# Mutating a nanobody against dTDP-4-dehydrorhamnose 3,5-epimerase

The starting design was a 117-residue nanobody modelled against the bacterial enzyme dTDP-4-dehydrorhamnose 3,5-epimerase. Binding was never measured: every structure and outcome here was computed.

Target sequence: MFLITCKKYNDKRGYFIESYNREEFASIDVNNIFVQDNLSFSLKAGTIRGLHFQKGSFEQSKLLKVISGSILDIFVDIRQDSPNFGKHFSYNLNSESGSLLIPRGFAHGFCSLEDNTLISYKVDNFYNKESESGIIWSDPDLNIKWPEFGNYEISEKDKELLSLKELIK

Starting nanobody: DVQLVESGGGVVQPGGSLRLSCVASGYSIRILSFGWYRQAPGKEREKVAHINRRGVTLYADSAKGRFTISRDESKNTVYLQMNSLRPEDTAAYYCRAKLQGTGIIYWGQGTLVTVSS

A model of the two together, with the target as the first chain:
């Protein structure tokens, strides 16, 4: 996982930033060919999405930026030969944080920390329903320390994901 | 032909700081992009940080919030400021330059960093 910061050009009107430039990113060895851009808007703080990944030839790298609001970003190493298999990692991100590059082989999710949180992310492989999979947000072995909210907003699909232990059976 | 000479390594206590320098010769750093890599004994060389000529930076997870890569064109030098050092940061640190346009890569000889009490 890598954090990328692009130059921000400030003036009295606000700022300009090239949030992605393929040639500039290639010069720092980010050679992904991004093919799909996604937006995710979460109305309420405490919205959890994930943990998602795609299997096999449809694995995805993600280049994620918070446009407005903030998130706790979570990724779980699911590479079978990794010394960190089954370990999770977390980042607090806001619009000032730069972009997060999440490599293939990780399950990914996040929790919004503010109302009206908007994120954008690029992926280097197309969505594929048949390869789509995920890990339940509340996995007892991962024991992710989600931010404390009274209620979380979670889709029915994400509530019914399997634990990592169940997935590897 | 680019030559890269690293300096600033040494022995430091946990929690301490070091600044690594990489002095380039042969080309102005205005046409180069740079990276710092490290290799602990018995481990693979790993990426730590990158910076290009326009100031786009990349940091590995292991460097987050503790290390800062920077460049000074007047001295033809790239730096790695390392703060809050941990024993796990003990490694040989290598400067890498990449020539814009061609993609040719140059490596320095490395500088040793040891974090121990």
């Amino acid at each position: 996982m890598f954090l990328i910061t692009c130059k921000k050009y400030n003036d009295k009107r606000g700022y300009f930033i090239e949030s992605y430039n393929r040639e500039e990113f290639a010069s720092i060895d980010v050679n992904n060919i991004f093919v799909q851009d996604n937006l995710s808007f979460s109305l309420k703080a405490g919205t959890i999405r994930g943990l998602h990944f795609q299997k096999g030839s449809f694995e995805q790298s993600k280049l994620l930026k918070v446009i407005s609001g903030s998130i706790l970003d979570i990724f779980v190493d699911i590479r079978q030969d990794s010394p960190n298999f089954g370990k999770h990692f977390s980042y607090n991100l806001n619009s000032e944080s730069g972009s997060l590059l999440i490599p293939r082989g990780f399950a990914h999710g996040f929790c919004s920390l503010e109302d009206n949180t908007l994120i954008s992310y690029k992926v280097d492989n197309f969505y594929n329903k048949e390869s789509e999979s995920g890990i339940i947000w509340s996995d007892p072995d991962l024991n992710i320390k989600w931010p404390e909210f009274g209620n979380y907003e979670i889709s029915e699909k994400d509530k019914e994901l399997l634990s990592l232990k169940e997935l590897i059976k | 032909d680019v030559q890269l000479v690293e300096s600033g390594g040494g022995v430091v206590q946990p929690g301490g700081s070091l600044r690594l320098s990489c002095v380039a010769s042969g080309y102005s750093i205005r046409i180069l992009s740079f990276g710092w890599y490290r290799q602990a004994p018995g481990k693979e060389r790993e990426k730590v940080a990158h910076i290009n000529r326009r100031g786009v930076t990349l940091y590995a997870d292991s460097a987050k919030g503790r290390f800062t890569i920077s460049r000074d064109e007047s001295k033809n030098t790239v730096y790695l400021q390392m703060n809050s050092l941990r024993p796990e940061d003990t490694a040989a640190y290598y400067c890498r330059a990449k020539l814009q346009g061609t993609g040719i890569i140059y490596w320095g000889q490395g500088t040793l960093v040891t974090v121990s009490s």

Residues are numbered sequentially along each chain, and all mutations belong to the binder.

The nanobody lay against an N-terminal strand of the target and a nearby helix. In CDR2, binder T57 and Y59 paired through their backbones with target T5 and L3, while binder L58 rested against target F2, I4 and I28. Binder S33, N52 and R54 made polar contacts with the helix, and R96 and K98 of CDR3 formed salt bridges with target D29. Framework residues met target M1, F2 and Y91.

A script chose the mutations, adding each set to the current lead, initially this starting design.

## N52H/R54N/Q100N

Binder N52 hydrogen-bonded to target E24 and S27, R54 formed salt bridges with target E18 and E24, and Q100 grazed target S27. Introducing N52H/R54N/Q100N was predicted to lower binding sharply. No reliable pose emerged, but removing a positive charge beside two glutamates while reshaping a hydrogen-bonding neighbor was plausibly costly.

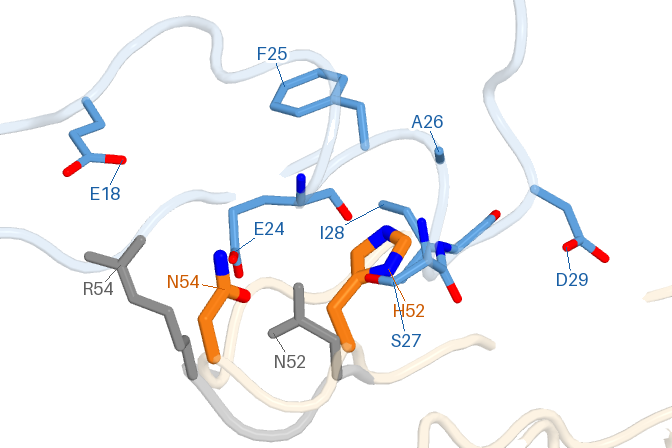
R54N and N52H, laid onto the earlier pose near target E18, E24 and S27, with old side chains gray, new ones orange and target residues blue. Here and below, any dashes link polar atoms that lie close in one sampled model; the text follows the consensus of the predictions, so the two can differ.

## L58K/Y59L

Binder L58 sat among target F2, I4 and I28, and Y59 bonded to the backbone of target L3. The computed verdict on L58K/Y59L was a large loss. Both sets of contacts survived, and K58 also reached target V30 and the backbone of I28. Placing a charge among nonpolar side chains probably outweighed those additions.

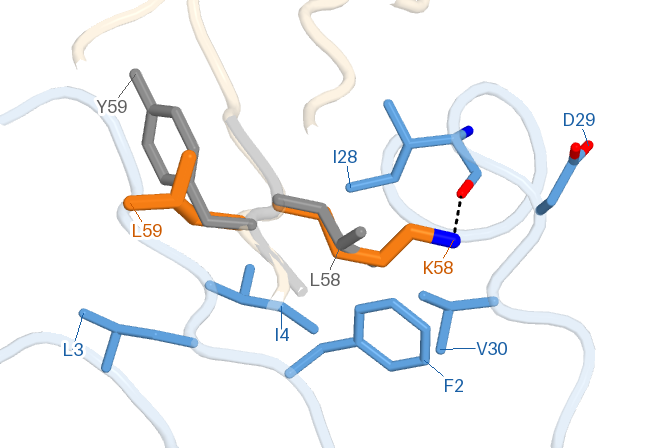
L58K and Y59L beside target F2, L3, I4 and I28.

## N52I/R54W/T57S

Binder N52 and R54 shared target E24, while T57 paired with the backbone of target T5. With N52I/R54W/T57S, the binder's affinity was expected to fall steeply. The complex could not be modelled with confidence. Isoleucine and tryptophan probably made poor partners for the acidic surface.

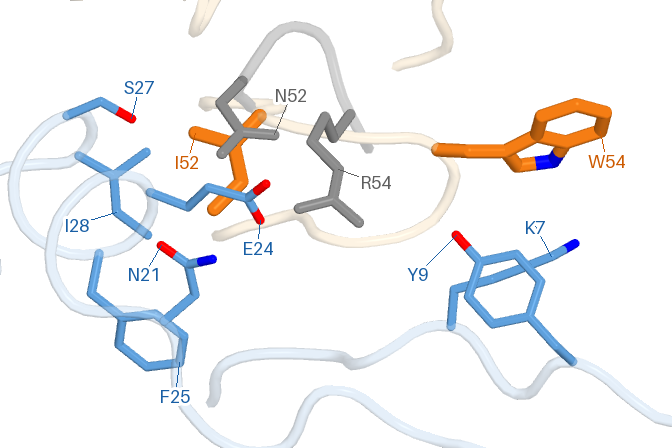
R54W and N52I near target Y9, E24 and S27.

## V56M/T57N/Y59F

Binder V56 lightly brushed target I4, T5, C6, E24 and I28, while T57 and Y59 supplied the strand pairing. V56M/T57N/Y59F left the predicted hold about as it was, and the starting design remained the lead.

M56 settled against target C6, E24, F25 and I28, but binder N52 lost its bond to the E24 backbone, so the changes may have offset each other. N57 and F59 kept the pairing, which uses only main-chain atoms.

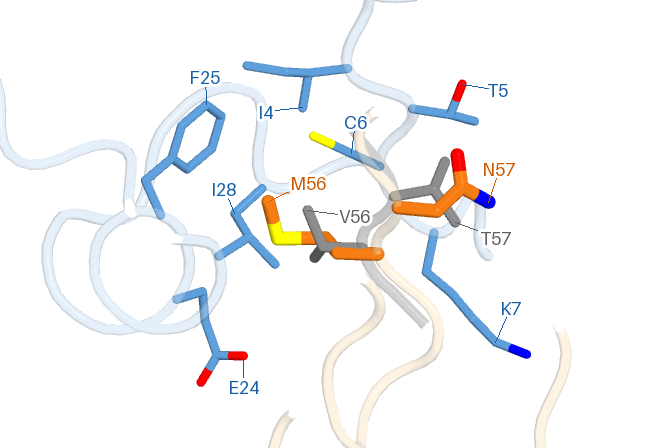
V56M and T57N near target T5, C6, F25 and I28.

## N52D/V56S/R96K

Binder N52 bonded to target E24 and S27, V56 made only glancing contacts, and R96 paired with target D29. Much weaker binding was computed for N52D/V56S/R96K. No dependable pose was found, although an aspartate beside target E24 would be expected to cause repulsion.

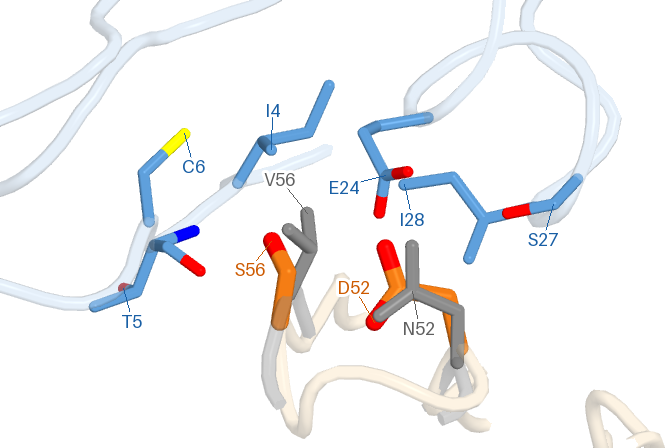
N52D and V56S, laid onto the earlier pose near target C6, E24 and S27.

## S33Y/R54W/K98S

Binder S33 bonded to the backbone of target S27, R54 engaged target E18 and E24, and K98 reached target A26 and D29. S33Y/R54W/K98S made predicted binding far weaker. The binder's placement became uncertain. Two positive charges had left an acidic site and two bulky rings had entered it, either of which could have contributed.

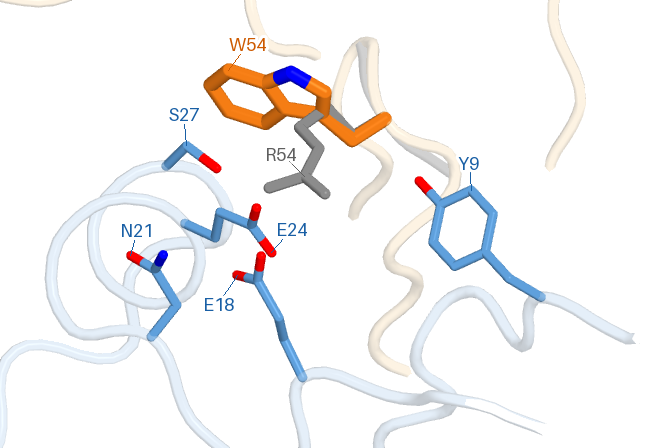
R54W near target E18, E24 and S27.

## N52W/L58Y/K98H

Binder N52 contacted the target helix, L58 the nonpolar patch, and K98 target A26 and D29. Introducing N52W/L58Y/K98H was predicted to lower binding greatly. No trustworthy pose resulted. The larger rings at 52 and 58 may have crowded the interface.

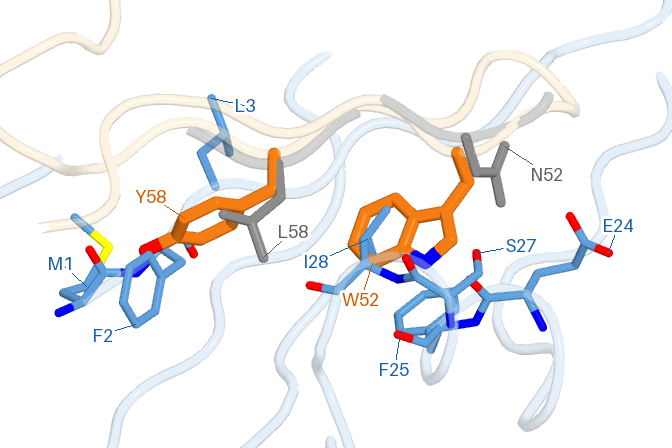
N52W and L58Y, laid onto the earlier pose near target F2, E24 and I28.

## L58K/Y59F

Binder L58 lay against target F2, I4 and I28, next to the bond between Y59 and target L3. For L58K/Y59F, the predicted verdict was a heavy loss. The model gave no secure pose. Because Y59F had been tolerated within the fourth design, lysine at 58 was the likelier cause.

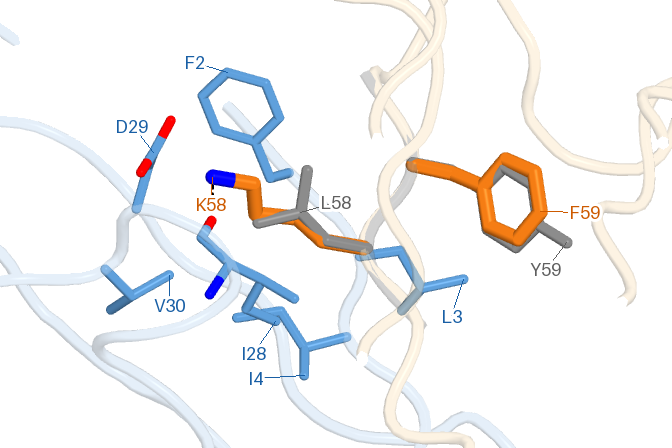
L58K and Y59F beside target F2, L3, I4 and I28.

## G55L/V56T

Binder G55 grazed target T5, and V56 sat loosely between the target's strand and helix. With G55L/V56T, affinity was expected to rise, and this design became the current lead.

L55 still only brushed target T5, but T56 made firmer contact with target C6. Binder K47 gained a salt bridge and a backbone hydrogen bond with target D29, while binder K98 lost its bridge there. A small reseating of the binder may explain the gain, which could not be assigned to either mutation alone.

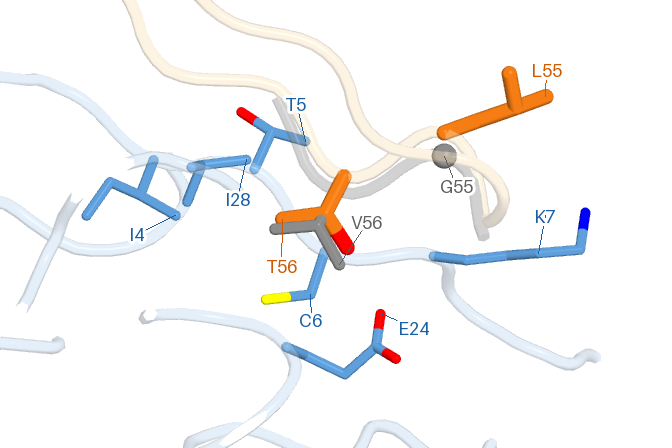
V56T and G55L near target T5, C6 and I28.

## H50K/R54H/L58W

In the current lead, binder H50 touched target I28, R54 engaged target Y9, E18 and E24, and L58 occupied the nonpolar patch. H50K/R54H/L58W left the predicted hold far looser. The pose was unresolved. Histidine, usually uncharged, would poorly replace the salt bridges, and the other mutations put charge and bulk beside target I28.

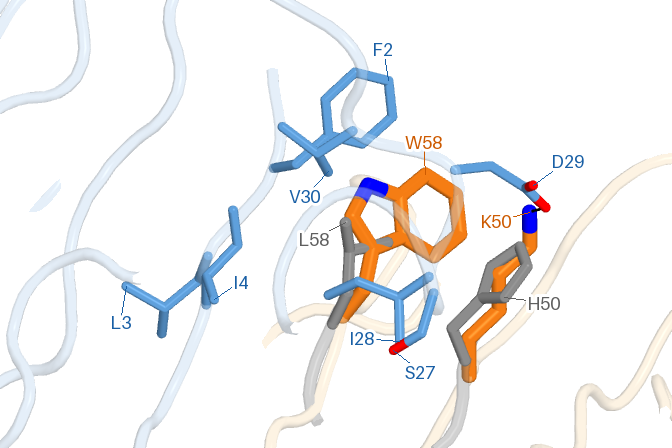
L58W and H50K near target F2, I4, I28 and D29.

## S33A/R54K/G103K

Binder S33 bonded to the backbone of target S27, R54 engaged target Y9, E18 and E24, and G103 had no steady partner. Tighter binding was computed for S33A/R54K/G103K, which was carried forward.

A33 still touched target S27 without the hydrogen bond, and K54 kept both salt bridges but lost target Y9. K103 made no lasting contact, while the backbone of binder G101 gained a bond to target E23. The added positive charge may have suited this acidic surface, though the contacts did not clearly explain the gain.

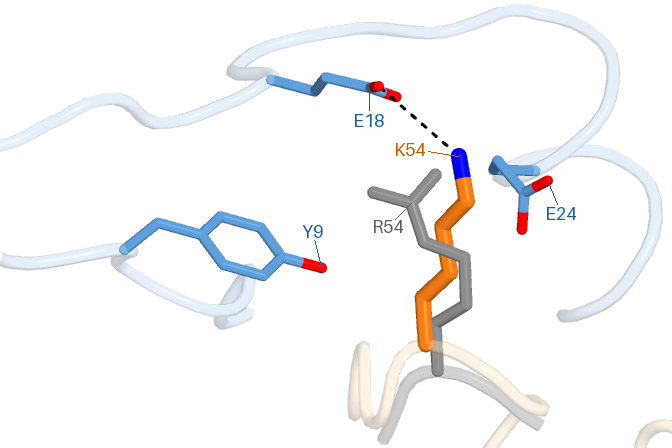
R54K with target Y9, E18 and E24.

## N52D/T56N

Binder N52 bonded to target E24 and S27 and touched I28, while T56 rested against target C6. N52D/T56N made modelled binding much weaker.

D52 lost the hydrogen bonds and put a negative charge near target E24, and binder G101 released target E23. New bonds from N56 to the target K7 backbone and from binder Q100 to target S27 apparently could not compensate. Aspartate resembles asparagine in shape, so charge and lost hydrogen bonding were the likely problems.

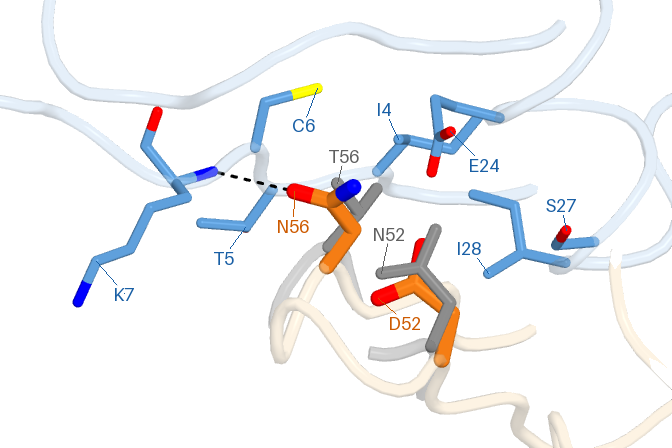
N52D and T56N near target C6, K7, E24 and S27.

## I31H/K98F/I104T

Binder I31 and I104 had no steady target contacts, and K98 retained only a bond to the backbone of target A26. Introducing I31H/K98F/I104T was predicted to raise binding, making this the current lead.

F98 lay against target S27 and binder Q100 against target E23, although binder H50 and G101 lost contacts with target D29 and E23, respectively. Having already lost its salt bridge, the lysine was probably cheap to exchange for a ring. H31 and T104 stayed off the target but could have acted indirectly.

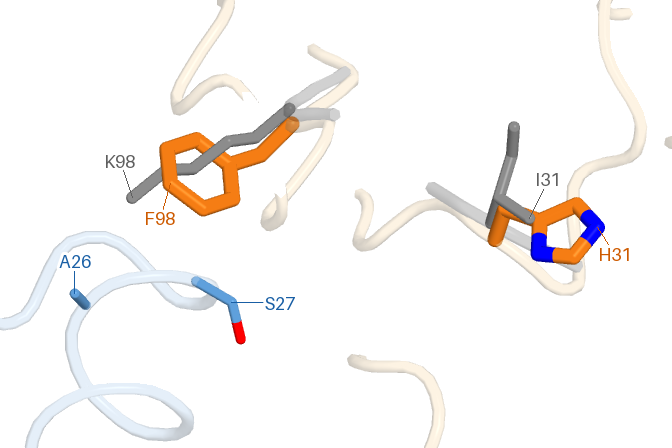
K98F and I31H with target A26 and S27.

## T57H/L58Y/Y59F

Binder T57 and Y59 paired with the target strand on either side of L58. The computed verdict on T57H/L58Y/Y59F was a large loss. The pose shifted and both backbone bonds vanished. H57 touched target I4, the aromatic residues only skimmed the surface, and binder Y37 and K47 lost hydrogen bonds to target D29. Tyrosine may have fitted the leucine's site too poorly to keep the strands aligned.

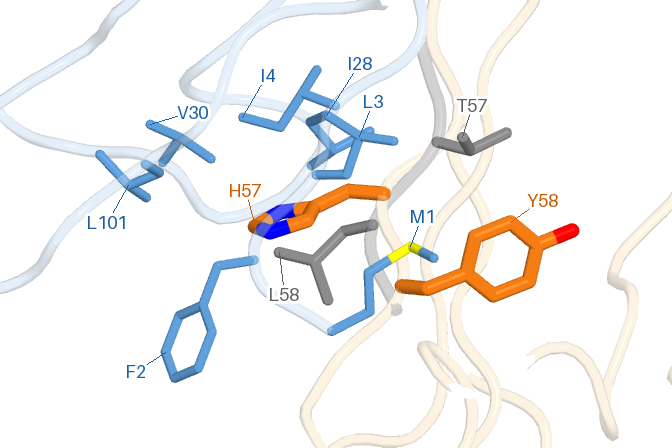
T57H and L58Y near target F2, L3 and I4, with the old binder laid onto the new pose.

## A33V/Y59G

Binder A33 touched target S27, and Y59 paired with target L3. With A33V/Y59G, affinity was expected to drop markedly. The binder moved, V33 reached target I28 as well as S27, and G59 lost the L3 bond. Binder Y37 and K47 also lost contacts with target D29. Glycine's flexibility may have loosened the strand, or valine's bulk may have displaced the binder.

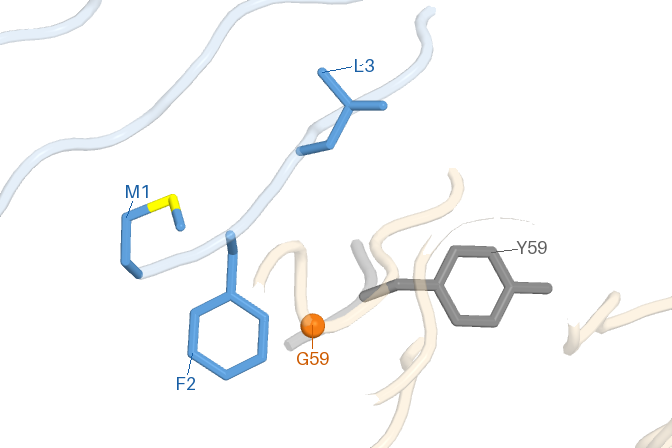
Y59G near target M1, F2 and L3.

## T57V/L58I/R96V

Binder T57 paired with target T5, L58 occupied the nonpolar patch, and R96 bridged to target D29. T57V/L58I/R96V left the predicted hold much looser. V57 and I58 preserved their contacts, but V96 had none, and binder T56, F98 and Q100 lost contacts too. The missing salt bridge was the most evident explanation, although isoleucine's different branching could also have mattered.

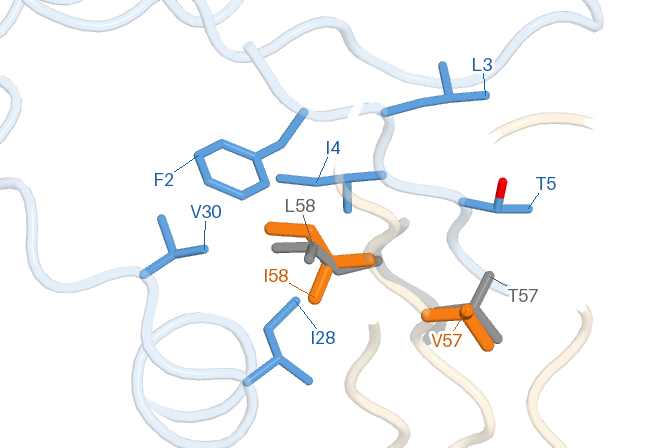
L58I and T57V near target F2, I4, T5 and I28.

## A33R/Y59F

Binder A33 lay against target S27, and Y59 bonded to target L3. Far weaker binding was computed for A33R/Y59F. Both contacts persisted and binder H50 regained target D29, so the contacts did not explain the loss. The earlier tolerance of Y59F, in a different background, suggested that arginine was too large for position 33.

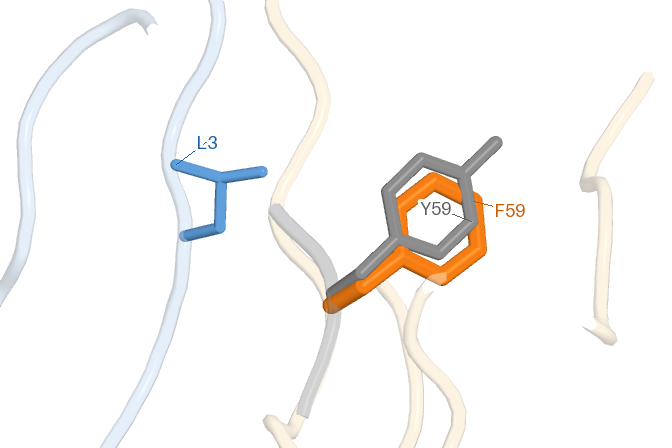
Y59F beside target L3.

## N52F/K54P/T57V

Binder N52 and K54 held target E24 between them, and T57 paired with target T5. N52F/K54P/T57V made predicted binding far weaker. No credible pose was obtained. Phenylalanine and proline could supply neither the side-chain hydrogen bonds nor the salt bridges, and proline may also have distorted CDR2.

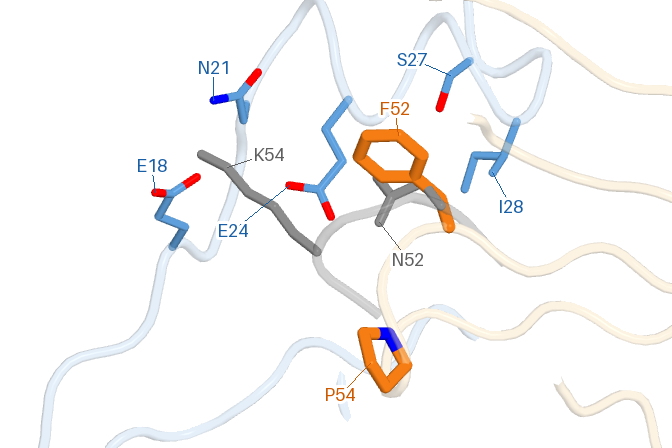
N52F and K54P near target E18, E24 and S27.

## The resulting nanobody

The best design overall was the thirteenth, which combined G55L/V56T, S33A/R54K/G103K and I31H/K98F/I104T. It had a confidently modelled interface and was predicted to bind far better than the starting design.

Final sequence: DVQLVESGGGVVQPGGSLRLSCVASGYSIRHLAFGWYRQAPGKEREKVAHINRKLTTLYADSAKGRFTISRDESKNTVYLQMNSLRPEDTAAYYCRAFLQGTKTIYWGQGTLVTVSS

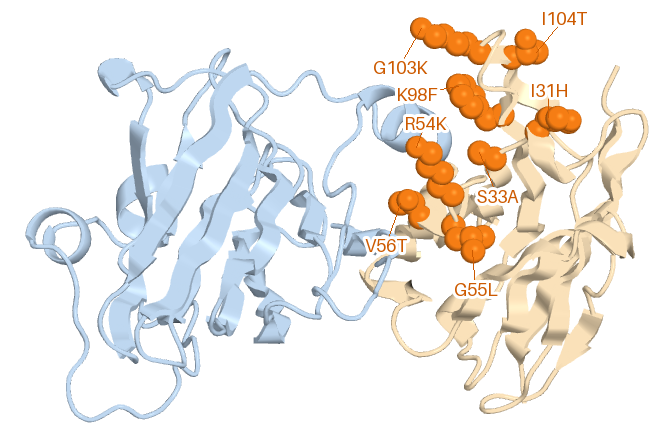
The final complex, with the target pale blue, the binder pale orange and side chains that differ from the start as orange spheres.

## What this target wants from a binder

Because the mutations came in groups, the preferences at individual positions are inferences.

Along the target strand, the predictions favor backbone pairing from binder positions 57 and 59 to target T5 and L3, with leucine at 58 against target F2, I4 and I28. The flanking side chains allowed some variation, but glycine at 59 and every replacement of L58 appeared only in much poorer designs. Binder A60, D61 and K64 extended this contact over target M1, F2 and Y91.

Around the acidic residues, the predictions favor hydrogen-bond donors and positive charge. Binder N52 served target E24 and S27, lysine or arginine at 54 bridged to target E18 and E24, and binder Y37, K47 and R96 surrounded target D29. Every design that replaced N52, removed the charge at 54 or changed R96 fared far worse.

Elsewhere, the predictions favor a small residue at binder position 33, threonine at 56 against target C6, and room for phenylalanine at 98 against target S27. They argue against bulk at 33, a negative charge near target E24, and charged or oversized side chains in the nonpolar patch.